# Design review: a minibinder against heptaprenyl diphosphate synthase component II

The target is component II of heptaprenyl diphosphate synthase from Eubacteriales, and the sequence used may cover just one domain. All structures and outcomes here are computed predictions of the interface, not measurements.

Target sequence: MLLSHYPEIEKELALIEEFIYKNVRSRNRLLNETVSEIVQSGGKRLRPAFVILASQFGKYNRKKVIPAAAAIEILHTATLVHDDIIDRTKFRRGRVTISEKFGVDMAVYVGDYLYTKAVLLLAGNVPEKRWVFLQKA

Starting binder, 92 residues: DKKEREKIIKKAEKIFEKAAKKKKKRVKKKIKKAKKNGKNSKIITKALLIALRSFLIMLFLILILLKEMVKNGASLEKVKIALELLKDQAEQ

In silico complex, binder last:
Amino acid sequence: MLLSHYPEIEKELALIEEFIYKNVRSRNRLLNETVSEIVQSGGKRLRPAFVILASQFGKYNRKKVIPAAAAIEILHTATLVHDDIIDRTKFRRGRVTISEKFGVDMAVYVGDYLYTKAVLLLAGNVPEKRWVFLQKA
Amino acid sequence: DKKEREKIIKKAEKIFEKAAKKKKKRVKKKIKKAKKNGKNSKIITKALLIALRSFLIMLFLILILLKEMVKNGASLEKVKIALELLKDQAEQ
Repeated sequence: MLLSHYPEIEKELALIEEFIYKNVRSRNRLLNETVSEIVQSGGKRLRPAFVILASQFGKYNRKKVIPAAAAIEILHTATLVHDDIIDRTKFRRGRVTISEKFGVDMAVYVGDYLYTKAVLLLAGNVPEKRWVFLQKA
Repeated sequence: DKKEREKIIKKAEKIFEKAAKKKKKRVKKKIKKAKKNGKNSKIITKALLIALRSFLIMLFLILILLKEMVKNGASLEKVKIALELLKDQAEQ
């Protein structure tokens, strides 16, 4: 397993998870609770772990690595929310999906919200020249 | 060593290009199907397009990080691990 080679990344994973919560929090109580439930439902966290491991081969810069890893995980979560609408999924990881519980309109909004947050994280933590490069590739 | 690293980068680029093309094709088919079924077709189309964009951004970021690992001298073991993550993401 990838994580068995790098046990020290558990601290970095916790930092990424905290950063995700801070950056997806909303004043809308229903949205905030919904997003928190999806994020807490858990996964293997392979995507944030990969970003941490990759950063160890250049100058480690937590200021850039944590937001990038968070953005990747938030994008993944957004795709799951939208996929569940499309596939008419009723349950995911033992929980009723947003689309089943609150309807398609709310689920689209949640996925769009997460997507927007992730893009803002990338834009705010990638210099303008590098952002243009990413768009071109 | 250098030759093998270059081979891995070219393989990663091919995986990215193939997955991007396949996902675009799948999304186009799903949009067409959603339009035939009528209800909520515009909302579902928007969700499909955003999901496609999210998939492509994630896949591209993984590719860029893999290239940076090679550029900065990461071991072949770690580069191969990164390649496996790219393959896994590409299959979604």

The site is mostly helical. It runs from a polar patch around target H82, D83 and D112, past target L75 and Y115, to a hydrophobic surface around target F50 and F57. The binder lays helix 2 along it, with helix 3 adding contacts at the hydrophobic end. Each candidate is built on the incumbent, the best design so far, and compared with it.

## K30->R

Binder K30, in helix 1, only grazes target I86 and D87. The predicted effect of K30->R is to leave binding about as it is, and the starting design remains the incumbent. The arginine rests against target I86 and forms a salt bridge with target D87. An ion pair at the margin probably earns little because water competes for both charges.

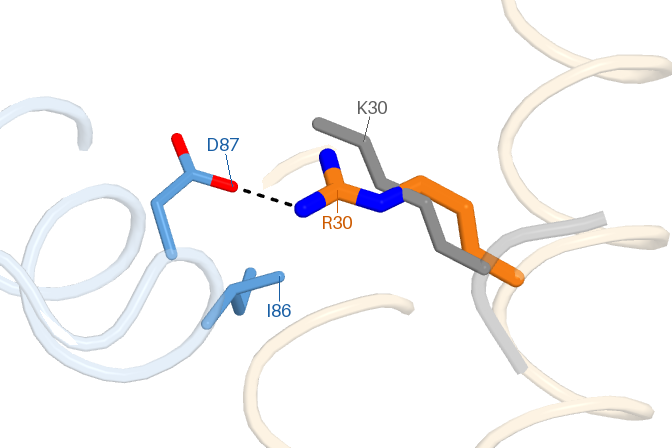
Binder K30->R beside target I86 and D87, with the old side chain in gray, the new one in orange and target residues in blue. Dashes in these pictures mark polar contacts in a single prediction; the text follows the consensus of the predictions, so the two can differ.

## I44->K

Binder I44, in helix 2, has no steady target contact. The candidate is classed as neutral for predicted affinity and is set aside. The lysine sits near the like charge of target R88, while binder S54 picks up target L75. A flexible, exposed side chain may escape most of the repulsion.

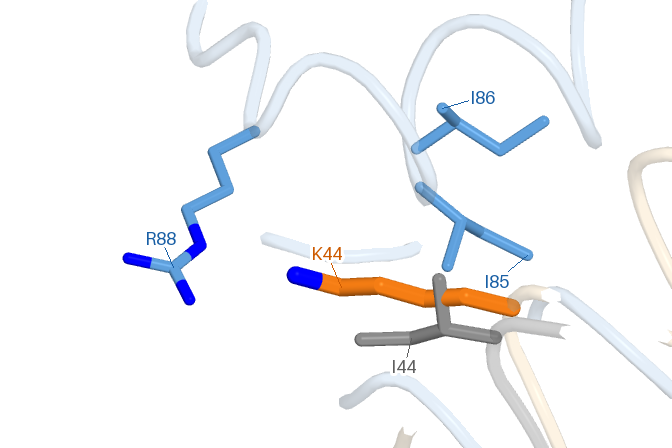
Binder I44->K with target I85, I86 and R88.

## A51->I

Binder A51, in helix 2, hardly reaches target T79, H82 and D83. According to the prediction, A51->I binds far better, and it becomes the incumbent. The isoleucine fits against target H82 and D83. It likely fills space that alanine leaves empty: even polar residues offer ring faces and methylene groups for a nonpolar side chain to cover.

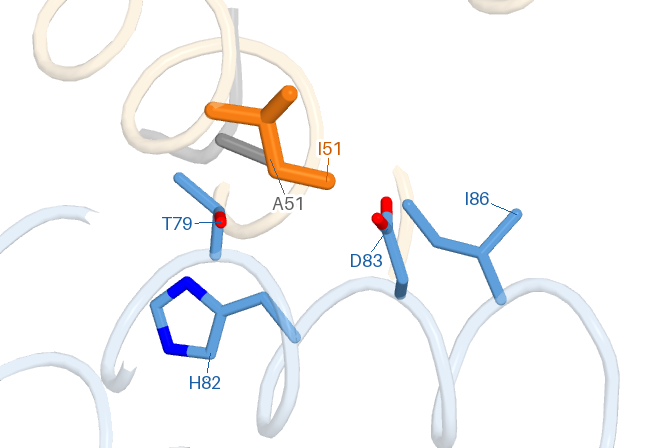
Binder A51->I with target T79, H82, D83 and I86.

## L85->M

Binder L85, in helix 3, lies against target A49, F50 and L53. With L85->M, modelled binding is on par with the incumbent's, so the mutation is not kept. Methionine holds only target F50, and binder I57 loses target Y115. Either hydrophobic side chain appears able to cover the phenylalanine adequately.

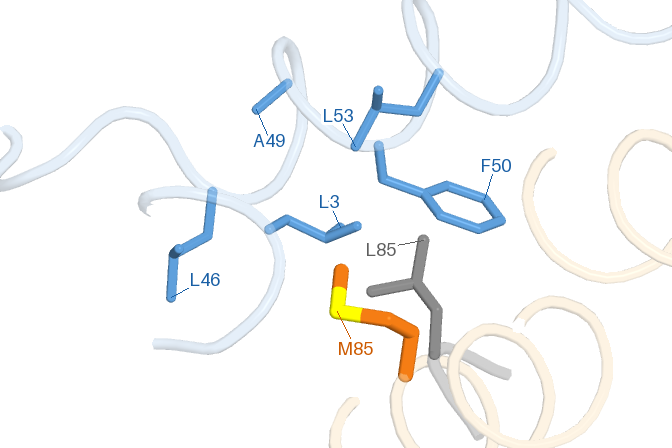
Binder L85->M with target L46, A49, F50 and L53.

## I51->K/I57->F/E68->W

In helix 2, binder I51 contacts target H82 and D83, and binder I57 contacts target L75, Y115 and L134. Binder E68 leans on target F57 and forms a salt bridge with target R130. Together the mutations greatly weaken predicted binding, and the incumbent stays.

Binder K51 pairs with target D83 but loses H82. Binder F57 exchanges target Y115 for V119 and W131, and binder W68 gives up the salt bridge while only skimming target A54, S55 and G58. Uncovering the histidine and losing the R130 pairing are plausible costs, but no mutation can be singled out.

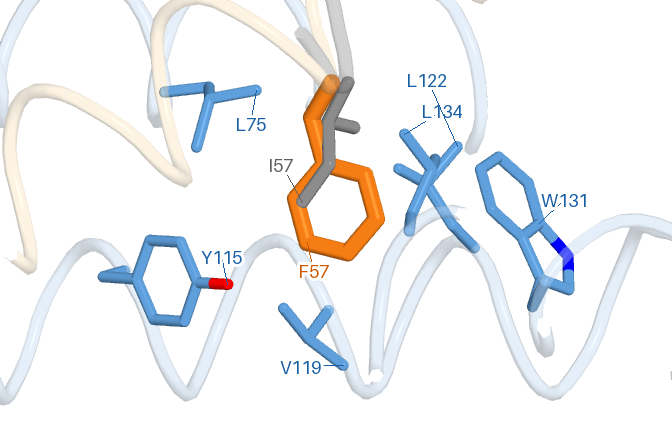
Binder I57->F with target L75, Y115, V119, W131 and L134.

## R53->V

Binder R53, in helix 2, rests on target Y115. This mutation is classified as affinity-neutral in the model and is not carried forward. Valine touches target A137 instead. Elsewhere the binder gains contacts with target F50, A54 and F57 and loses others with target Y115 and F133. These shifts may offset each other, and the arginine seems dispensable.

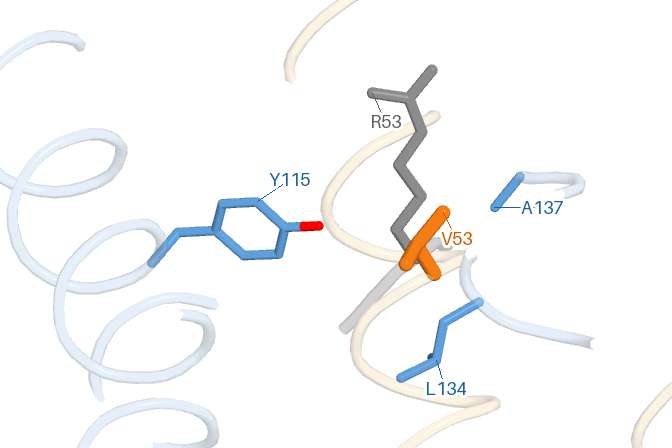
Binder R53->V with target Y115, L134 and A137.

## K46->Y/L61->I/L85->M

Binder K46 forms a salt bridge with target D112, binder L61 contacts target I72 and L122, and binder L85 contacts target A49, F50 and L53. The candidate is predicted to bind better than the incumbent and replaces it, so all three mutations join I51.

Binder Y46 lies across target V108 and D112 and hydrogen-bonds to the aspartate. Binder I61 keeps the leucine's partners, and binder M85 holds target F50. Since L85->M alone is neutral, the gain probably involves the other mutations. Tyrosine's mix of nonpolar surface and a hydrogen bond is an attractive explanation, but it is not tested alone.

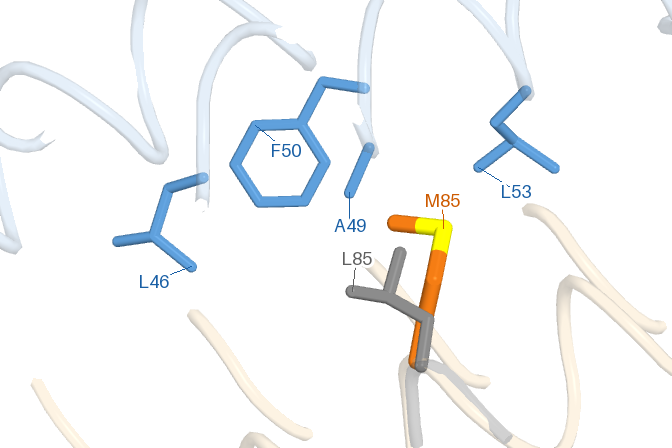
Binder L85->M with target L46, A49, F50 and L53.

## K30->R on the updated incumbent

In this background, binder K30 makes no lasting target contact. Computed binding with arginine is level with the incumbent's, and lysine stays. Binder R30 now forms salt bridges with both target D83 and D87. The repeated result suggests that charge pairing from this position adds little.

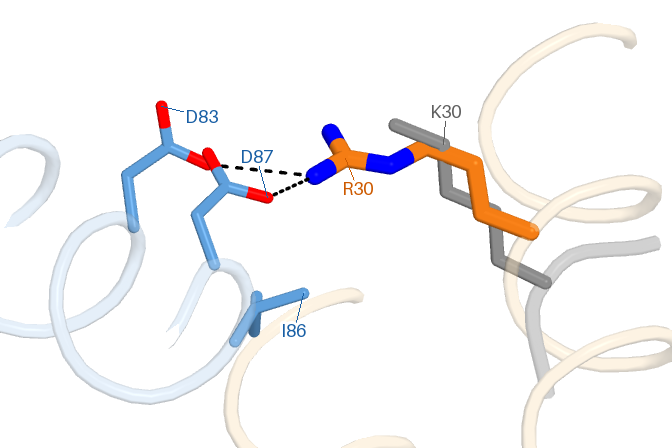
Binder K30->R with target D83, I86 and D87.

## I64->R

Binder I64, in helix 2, touches target E128. The mutation leaves predicted binding essentially unchanged and is dropped. The arginine lies against target R130, bringing like charges together, and binder F60 loses its contact with that residue. Tolerance of this pairing suggests an exposed position where water screens the charges.

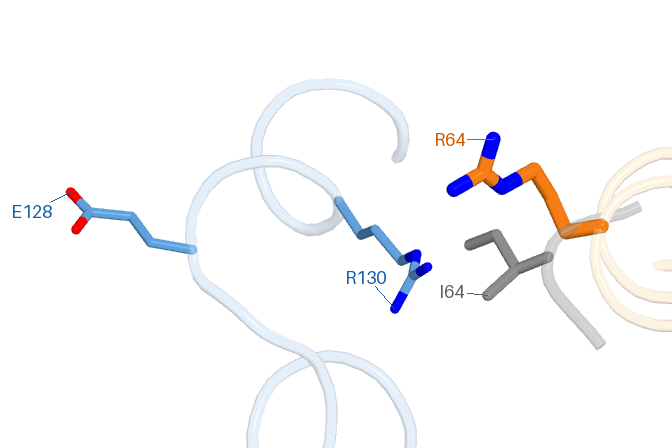
Binder I64->R with target E128 and R130.

## I50->L/R53->E/I62->Q

Binder I50 contacts target H82 and Y115, binder R53 contacts target Y115, and binder I62 contacts target F50. The model classes the combination as affinity-reducing, and the incumbent stands.

Binder L50 and Q62 keep the same partners, binder E53 hydrogen-bonds to target Y115, and binder N72 gains target G58. The contacts alone do not explain the loss. Placing a polar amide against target F50 may be costly, though the mutations are not separated.

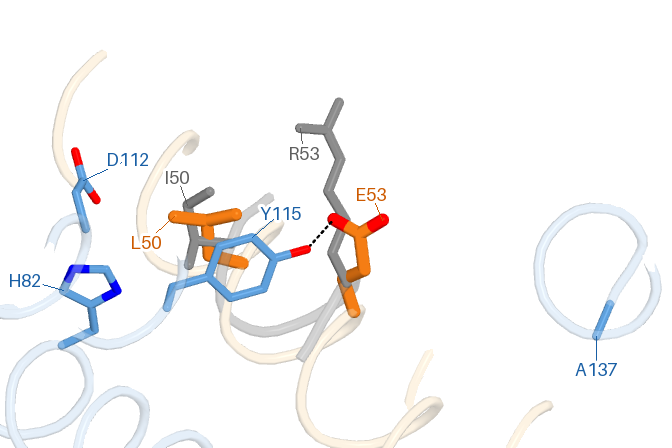
Binder I50->L/R53->E with target H82, D112, Y115 and A137.

## Y46->R/I51->V/S54->N

Binder Y46 covers target V108 and hydrogen-bonds to target D112. Binder I51 sits on target H82 and D83, and binder S54 on target L75. The prediction has this candidate binding far worse than the incumbent, which is retained.

Binder R46 forms a salt bridge with target D112 but leaves V108. Binder V51 touches target T79, H82, D83 and I86, and binder N54 adds a hydrogen bond to target T79. Meanwhile binder I50 loses target Y115 and binder M58 loses target I72. The new polar bonds may not repay a disturbed fit along helix 2, but the cause cannot be assigned to one mutation.

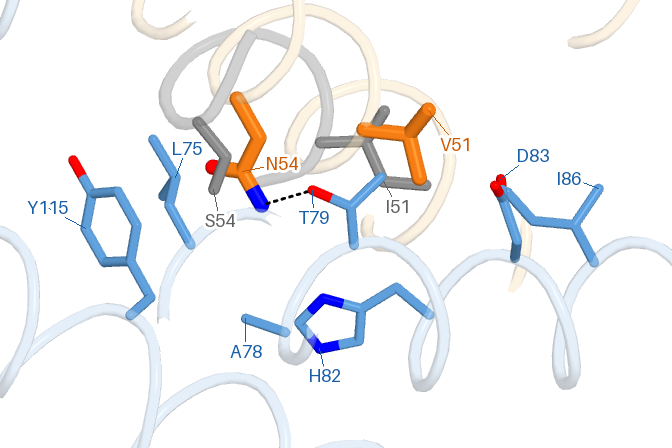
Binder I51->V/S54->N with target L75, T79, H82, D83 and I86.

## A47->Y

Binder A47, in helix 2, sits against target H82. Modelled binding of A47->Y is weaker than the incumbent's, so alanine stays. The new tyrosine keeps H82, reaches target V108 and hydrogen-bonds to target D112, while binder Y46 loses its hold on both V108 and D112. It seems to displace its neighbour from a spot already occupied. New salt bridges, from binder K30 to target D87 and binder D88 to target R47, do not compensate.

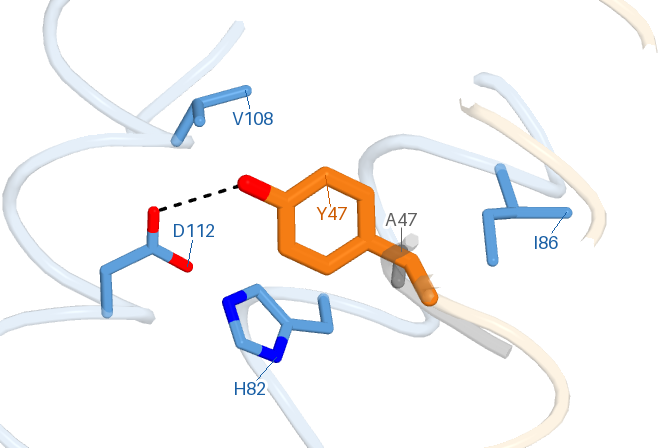
Binder A47->Y with target H82, I86, V108 and D112.

## S54->Y

Binder S54 meets target L75 in the middle of helix 2. Tyrosine here sharply weakens predicted binding and is rejected. The model cannot place this candidate with confidence, so there are no reliable new contacts to read. A likely explanation is that the chains approach too closely here to admit an aromatic ring.

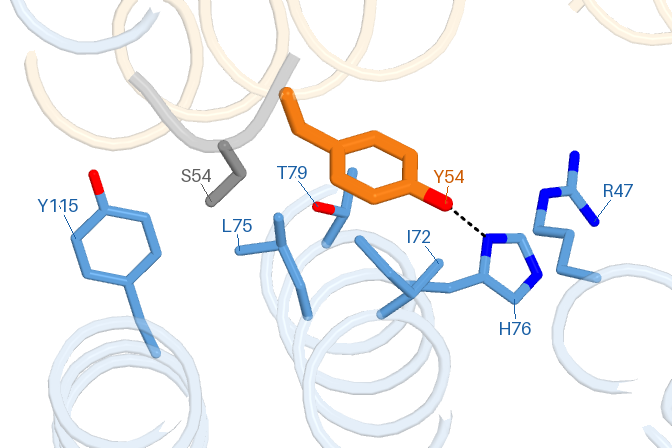
Binder S54->Y with target I72, L75, H76, T79 and Y115.

## I64->S

Binder I64 lies against target E128. The serine candidate falls in the neutral class for predicted affinity, and the incumbent is unchanged. Serine merely brushes target R130. With isoleucine, arginine and serine all faring alike, this position probably contributes little.

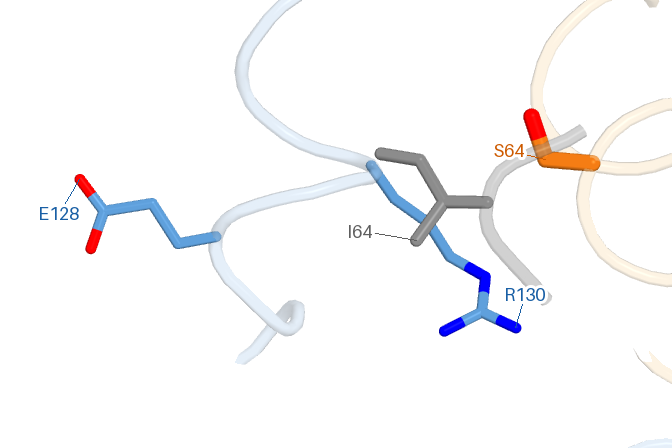
Binder I64->S with target E128 and R130.

## I50->V

Binder I50 bridges target H82 and Y115. The valine candidate is predicted to bind about as well as the incumbent and is not adopted. It retains both partners, suggesting that a shorter branched side chain supplies the surface that matters.

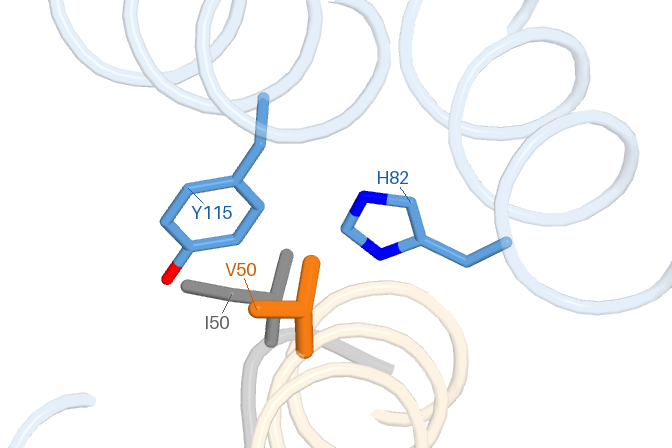
Binder I50->V with target H82 and Y115.

## A74->Y

Binder A74, in the loop between helices 2 and 3, has no steady target contact in the incumbent. Computed binding with tyrosine is weaker, and the mutation is discarded. The ring lies on target F57 and G58, with a hydrogen bond to the backbone of target S55, and binder I61 gains target W131. However, binder I62 loses target F50 and binder M69 loses target F57. The added bulk may pry helix 2 away from that hydrophobic surface.

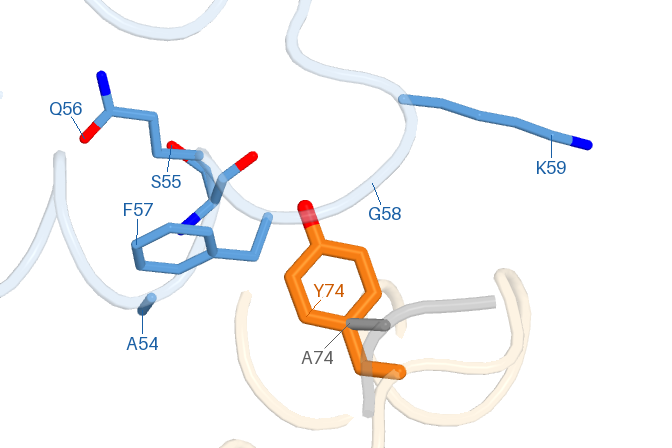
Binder A74->Y with target S55, F57 and G58.

## D88->M

Binder D88, in helix 3, makes no consistent target contact. The mutation is predicted to strengthen binding, and this candidate becomes the incumbent. Methionine makes only glancing contact with target R47, while binder I61 gains target W131. So little direct contact does not account for the gain, which may come from removing a charge near the interface or from a small shift in the binder's seating.

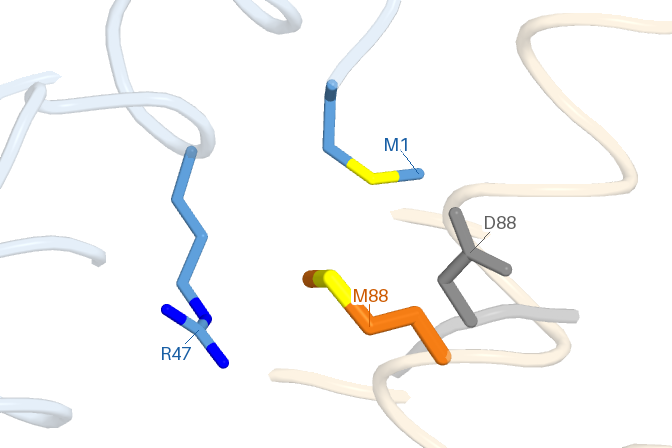
Binder D88->M with target M1 and R47.

## The resulting design

The best design overall carries K46->Y/A51->I/L61->I/L85->M/D88->M. It is predicted to bind far better than the starting design, with a confidently modelled interface.

Final binder sequence: DKKEREKIIKKAEKIFEKAAKKKKKRVKKKIKKAKKNGKNSKIITYALLIILRSFLIMLFIILILLKEMVKNGASLEKVKIALEMLKMQAEQ

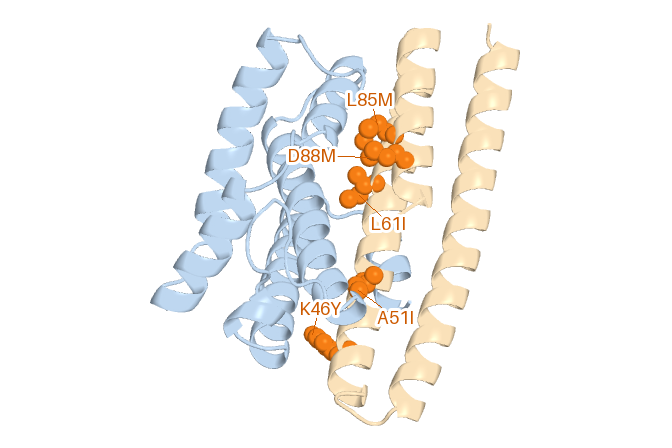
The whole final complex, with the target in pale blue, the binder in pale orange and side chains that differ from the start as orange spheres.

## What this target wants from a binder

The predictions favor a closely fitted, largely nonpolar helix 2. The clearest preference is isoleucine over alanine at binder 51, against target H82 and D83. Tyrosine at binder 46, over target V108 and D112, belongs to a favored combination, although its own share is unknown. Either isoleucine or valine serves at binder 50, between target H82 and Y115.

Further along, hydrophobic side chains carry the modelled interface. Binder I57, M58, F60 and I61 cover the region of target I72, L75, L122, W131 and L134, while binder I62, L65, M69 and M85 gather around target F50. Most of these are not varied alone, so their importance is inferred from contacts. Methionine is favored over aspartate at binder 88, for uncertain reasons.

The predictions also favor keeping binder 47, 54 and 74 small. Tyrosine is unfavorable at each, most severely at 54, and at 47 and 74 its new contacts come with the loss of existing ones. Binder 30, 44 and 64 tolerate the mutations tried without benefit, as does 53 with valine. Avoid trading nonpolar fit for charge pairs: added salt bridges bring no predicted gain in any candidate here.